# A minibinder meets the C-terminal strand of a GIY-YIG protein

A phenylalanine stands out from the last strand of the target, a GIY-YIG domain-containing protein from Thermanaerothrix. A 94-residue minibinder pairs a strand of its own with that one and lays a helix alongside. All structures here are modeled, and every statement about binding is a prediction drawn from those models, not a measurement.

Target sequence: MKPNPWPSAQGTYGLILWLPQTSQIRVGRLGEHKFPAGWYAYWGSARGHGGIAARIRHHLGLHPTPHWHLDWLRPHAHPVAVFFDESPGRSECQWVQQALTFPGAQVPVCGFGSQDCGQGCPAHLIYFGSSLNLNALANHLGNPEFMFIDMG

Starting binder: MAKTLSLDELVDALRSIKLDLIKEGKSKFKFMIRIKKNKDDPNKIKLTLYIKSNGEVLEKEKLDLDASNKEEAKKKIADVIISAIEKVEKKKKQ

A model of the two together, with the target as the first chain:
């Protein structure tokens, strides 16, 4: 049986993405939005079968029939890393609240990834600008467990 | 001030290693690296390396690092990646 790099436990995660070119992207029923080039994080939860492993594998693939808002962004952006908490860790809204206090963090698209959020988060996608000090972000988030993904 | 290996420096080192692999004709191998810092000493890092090709994990290696010893840590990471790829290449020839 091949080792699995991702935990199969339930939990929450932040997928770090690099968008190399400013892009106009349609995001399902949210419509078209301009995404500036730079660094993004998508925060989500994995509560179904297969836990974090199943959800992250979905996000790392490309899907002709998009299900999540991230599926529309994913073809334009490169996954770089994942921060994650296994349950009973942080909720995805706690991640967002903490990340929004990081200097320069912005919400590029209201409602992105937050349609089922009952806690009033403006979005679960955060933009950090054209450069990101990943070590500073990790420290700001309390040094969660981290997975680097080879983009090449 | 201590010259601790930052996460950004780790990512930069990994990218440099990948570029070297591409120059050697080994671009088909991808790697993923799980990093966990010790709660009591954040300079003590447990690193798990996964070598992948075509979505399949071919090799797994574990490594303990001291982030306060930056150049030694970078060398250990490079050595373990190269060694893991050589293991995978040897298995395919058999």

That phenylalanine is the target's F148. The binder's first strand makes backbone hydrogen bonds with it and with F146 and D150 on either side. The binder's first helix runs from target L134 and N135 toward D150, while its other strands meet P3 and P5 near the target's N-terminus.

Every change is made in the binder. Each mutant is built on, and compared with, the reference: the best design so far, initially the starting binder.

## Charged side chains around the paired strands

What happens when K18A shortens a lysine in the first helix?

Result: The change is predicted to be neutral, and the reference stays. K18 forms a salt bridge with target D150 and touches G152, whereas alanine only grazes D150. Binder K30 picks up contact with G152. The bridge seems dispensable, as ion pairs often are when water competes for both charges.

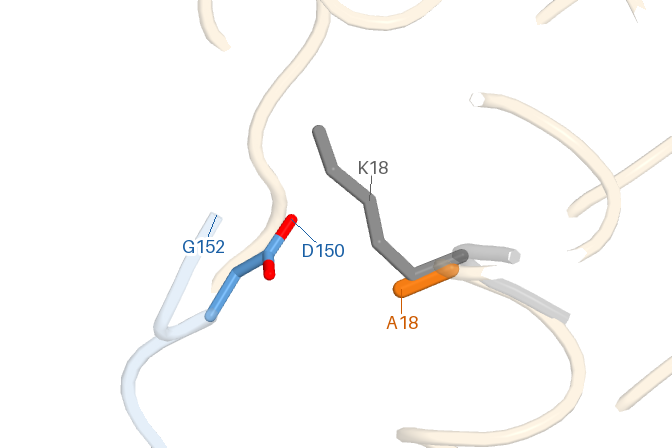
K18A beside target D150 and G152, with the old side chain gray, the new one orange and target residues blue. Each close-up shows one of several predicted models, with close polar atoms joined by dashes; some don't hold up in repeat predictions, and the text doesn't count them.

How does K37I fare at the far end of the first strand?

Result: This mutant ranks worse and is dropped. Both lysine and isoleucine touch target N143, so the contacts do not explain the difference. A branched hydrocarbon may be a poor match for this polar neighbor.

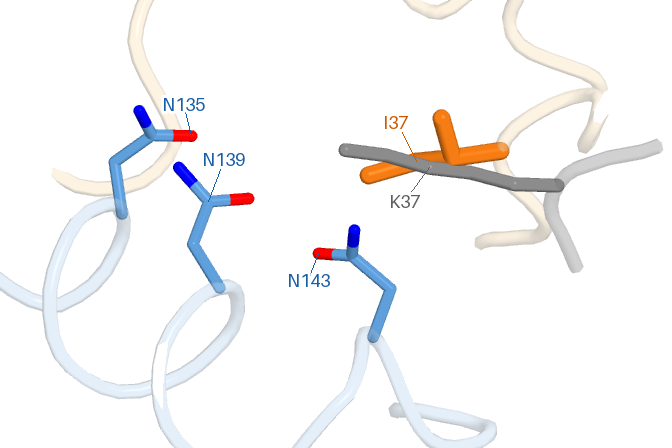
K37I with target N135, N139 and N143.

What does R34H do in the middle of that strand?

Result: It is expected to enhance affinity, and the mutant becomes the reference. Arginine lies against target F84 and M147 and forms salt bridges with E86 and E145. Histidine keeps both hydrophobic neighbors and trades the bridges for a hydrogen bond to E145. A compact ring may supply that mix of surface and polarity with less flexibility to lose on binding.

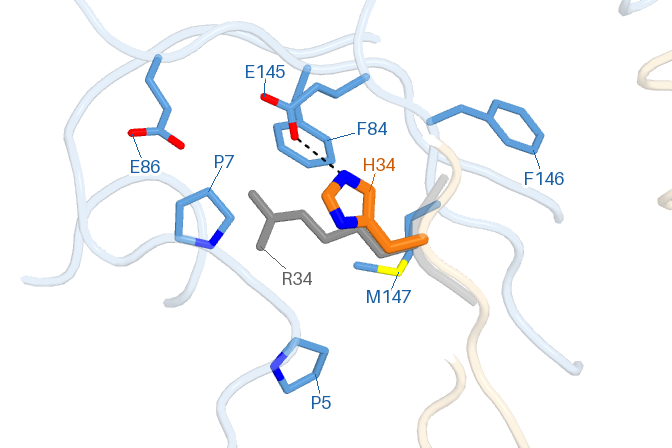
R34H among target P5, P7, F84, E86, E145, F146 and M147.

## The flanks of the binder's sheet

What follows from K60A, in the third strand?

Result: The ranking is essentially unchanged, so K60 stays. Alanine still touches target P3, suggesting that this contact does not need a long, charged side chain. Elsewhere, binder K37 gains a hydrogen bond to target N143 and Y50 reaches M147, while F31 loses a contact with D150.

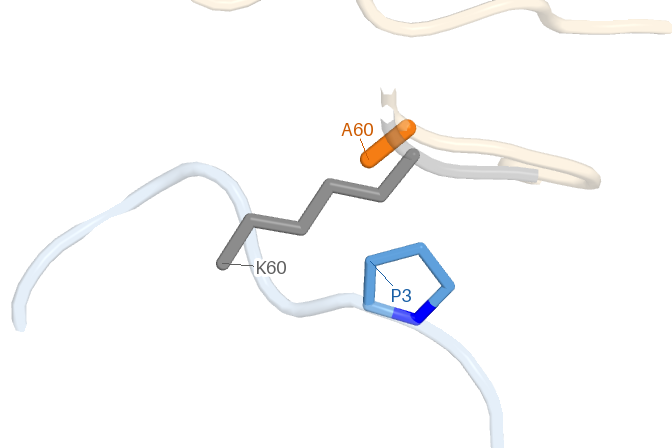
K60A next to target P3.

And K36N, back on the first strand?

Result: No real change in affinity is expected, and it is not adopted. Lysine and asparagine each only brush target E145, so there is little interaction to lose. Binder M32 gains contact with target I149, to no evident effect.

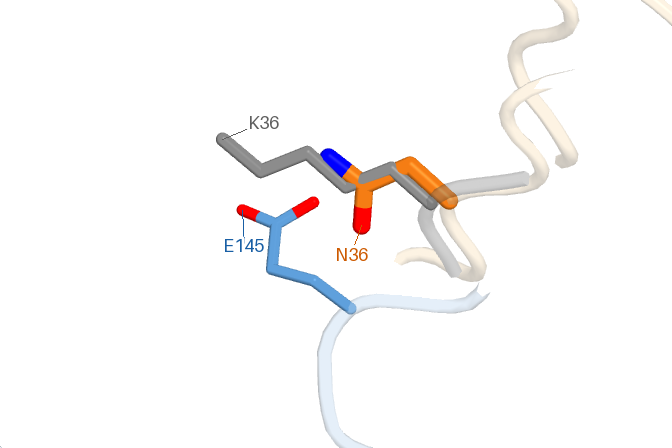
K36N near target E145.

## Along the target's F146 and F148

What comes of swapping a ring for a branched chain with F31L?

Result: The mutant is predicted to bind about as well, and the reference keeps F31. Phenylalanine rests against target F148 and D150. Leucine gives up those contacts but preserves the backbone hydrogen bonding to D150, and binder K37 gains a hydrogen bond to N143. The aromatic ring appears optional as long as the strands stay paired.

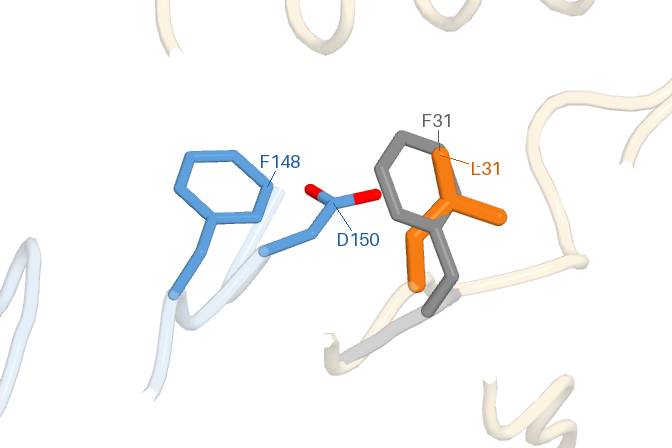
F31L with target F148 and D150.

How does L7I, near the start of the helix, compare?

Result: The change is predicted to be deleterious, so leucine remains. Either residue touches target L134, N135 and F146 and hydrogen bonds to N135 through its backbone. The contacts offer no explanation. Isoleucine branches closer to the backbone, which may suit the helix or this patch less well.

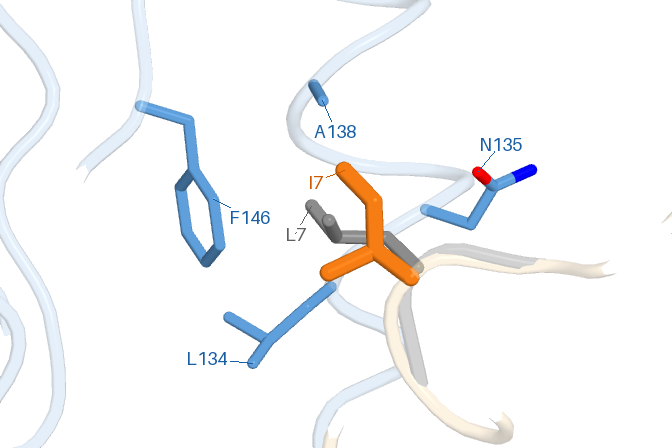
L7I against target L134, N135, A138 and F146.

What is the effect of I33A, directly across from target F148?

Result: This mutant ranks better and is the new reference, carrying R34H + I33A. Isoleucine pairs with F148 through the backbone alone. Alanine keeps that pairing and also nestles against F148, and R15 in the binder's helix now reaches the same residue. Removing bulk probably lets the target's ring settle between the binder's strand and helix.

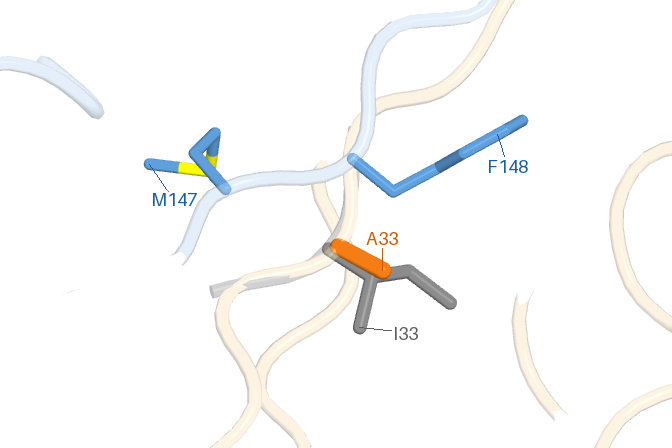
I33A opposite target M147 and F148.

## The ends of the interface

Does the added methyl group of S6T, just before the helix, register?

Result: It is predicted to be neutral and is not kept. Serine and threonine both touch target N135, and the methyl finds no new partner. Either small hydroxyl side chain seems to serve.

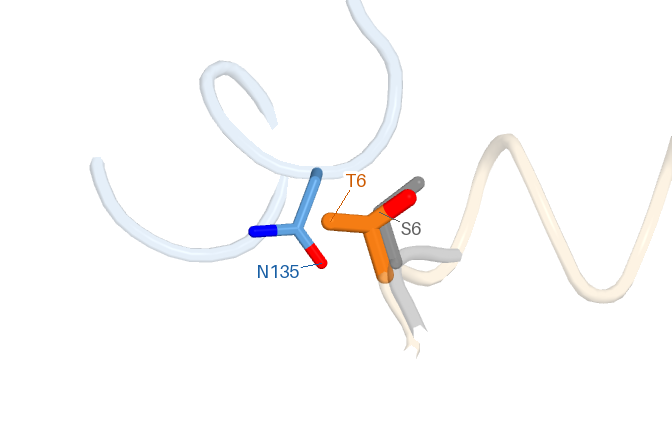
S6T beside target N135.

What about K30R, at the start of the first strand?

Result: The two designs rank about level, leaving the reference as it is. Lysine touches target D150, and arginine extends the contact to M151. That extra reach along the target's C-terminal tail appears to be worth little.

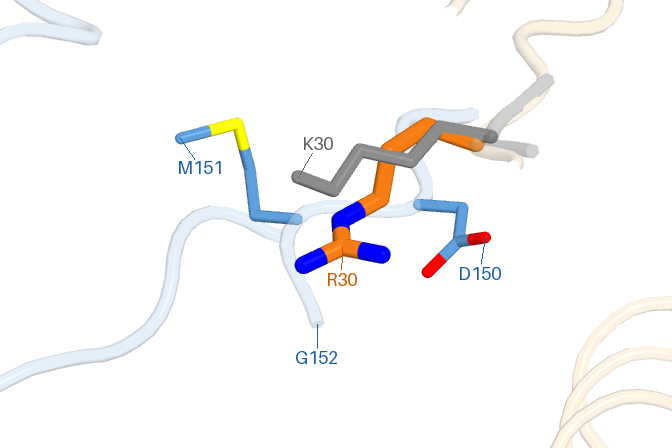
K30R with target D150, M151 and G152.

## Between the binder's helix and strand

How does the interface respond to a hydroxyl, with A33S?

Result: Serine is expected to reduce affinity, so A33 stays. The backbone pairing with target F148 survives, but the close contact that alanine makes with it disappears, as does that of binder F31. Binder K36 gains contact with target E145. Taken with the isoleucine result, this suggests that position 33 should be both small and nonpolar, since a hydroxyl is costly to bury beside an aromatic ring.

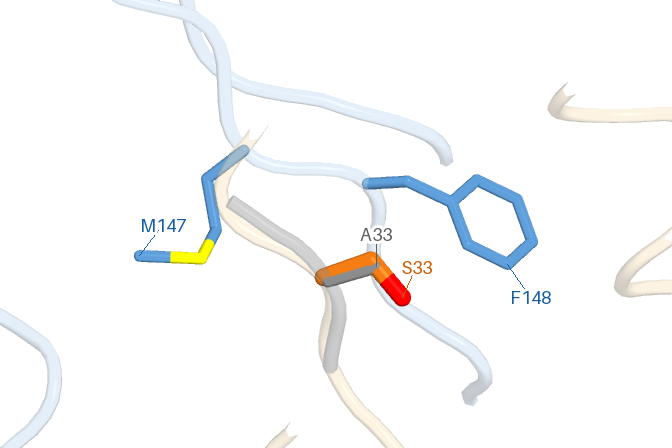
A33S opposite target M147 and F148.

What happens with L14V, in the middle of the helix?

Result: The mutant is predicted to bind far worse and is discarded. Leucine contacts target F148, while valine touches M151 instead. Binder F31 also loses F148, V11 loses F146 and D8 loses N133. New contacts from binder K36 to E145 and from K37 to N143 do not compensate. Such widespread differences suggest that the binder shifts on the target, perhaps because valine is too short to hold the helix against F148.

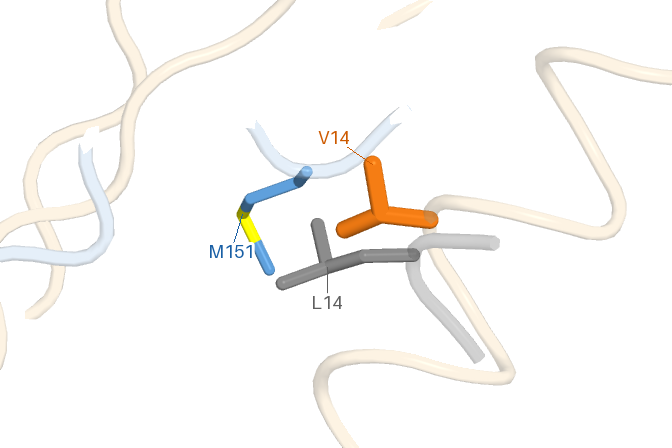
L14V and target M151, with the old binder laid onto the new pose.

## Near the target's two termini

Does lengthening a third-strand side chain with V57L matter?

Result: Predicted affinity hardly moves, and valine is retained. It touches target P3 and P5, whereas leucine touches only P3, and binder E56 loses contact with target K2. This edge of the interface seems tolerant of a different fit.

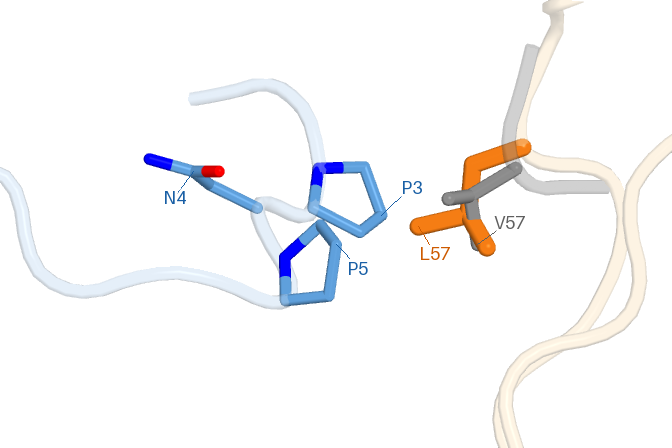
V57L alongside target P3, N4 and P5.

What does F31R do beside target D150?

Result: It ranks worse, and F31 stays. Arginine still touches target F148 and D150, keeps the strand pairing and adds a salt bridge to D150, though other backbone hydrogen bonding to that residue is lost. Binder K18 also loses contact with D150, V57 with P5 and K60 with P3. Since leucine is tolerated here, the likely problem is putting a charge into a hydrophobic position, where it may also compete with K18.

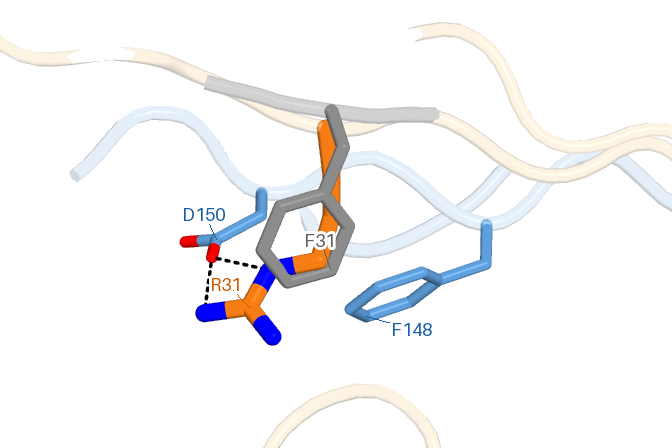
F31R with target F148 and D150.

And how does K60R compare with the lysine it replaces?

Result: The change is predicted to be neutral and is not carried forward. Arginine touches target P3 just as lysine does. With alanine also ranking level, the position looks largely indifferent to length and charge.

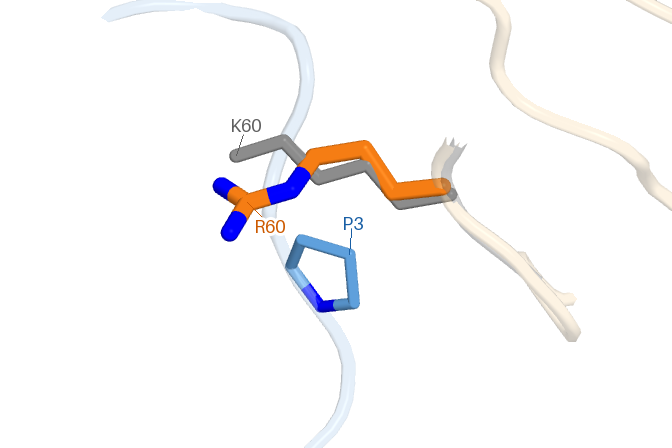
K60R next to target P3.

## The whole interface

The best design overall carries R34H + I33A. It ranks far better than the starting binder, and its interface is modeled with confidence.

Final binder: MAKTLSLDELVDALRSIKLDLIKEGKSKFKFMAHIKKNKDDPNKIKLTLYIKSNGEVLEKEKLDLDASNKEEAKKKIADVIISAIEKVEKKKKQ

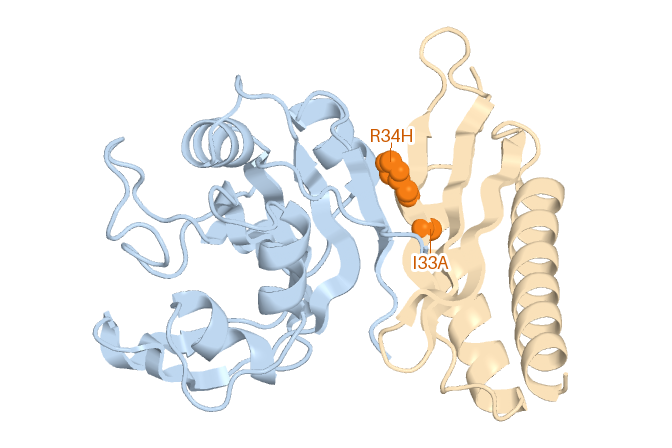
The final complex, with the target pale blue, the binder pale orange and the side chains that differ from the start as orange spheres.

The predictions favor a binder that pairs its backbone with target F146, F148 and D150, through positions 35, 33 and 31, and surrounds F148 with well-fitted side chains. That means a small, nonpolar alanine at 33, leucine at 14 and a hydrophobic phenylalanine or leucine at 31. Binder V11 and R15 complete the surroundings of F148, though neither is varied here. At 7, leucine is preferred against target L134 and F146. At 34, the models favor a histidine that touches target M147 and hydrogen bonds to E145.

Binder positions 6, 18, 30, 36, 57 and 60 tolerate the replacements tried, and salt bridges are a poor guide: designs that lose them rank level or better, while the one that adds a bridge at 31 ranks worse. The predictions argue against bulk or a hydroxyl at 33, charge at 31, isoleucine at 7 or 37 and, most strongly, shortening L14 to valine.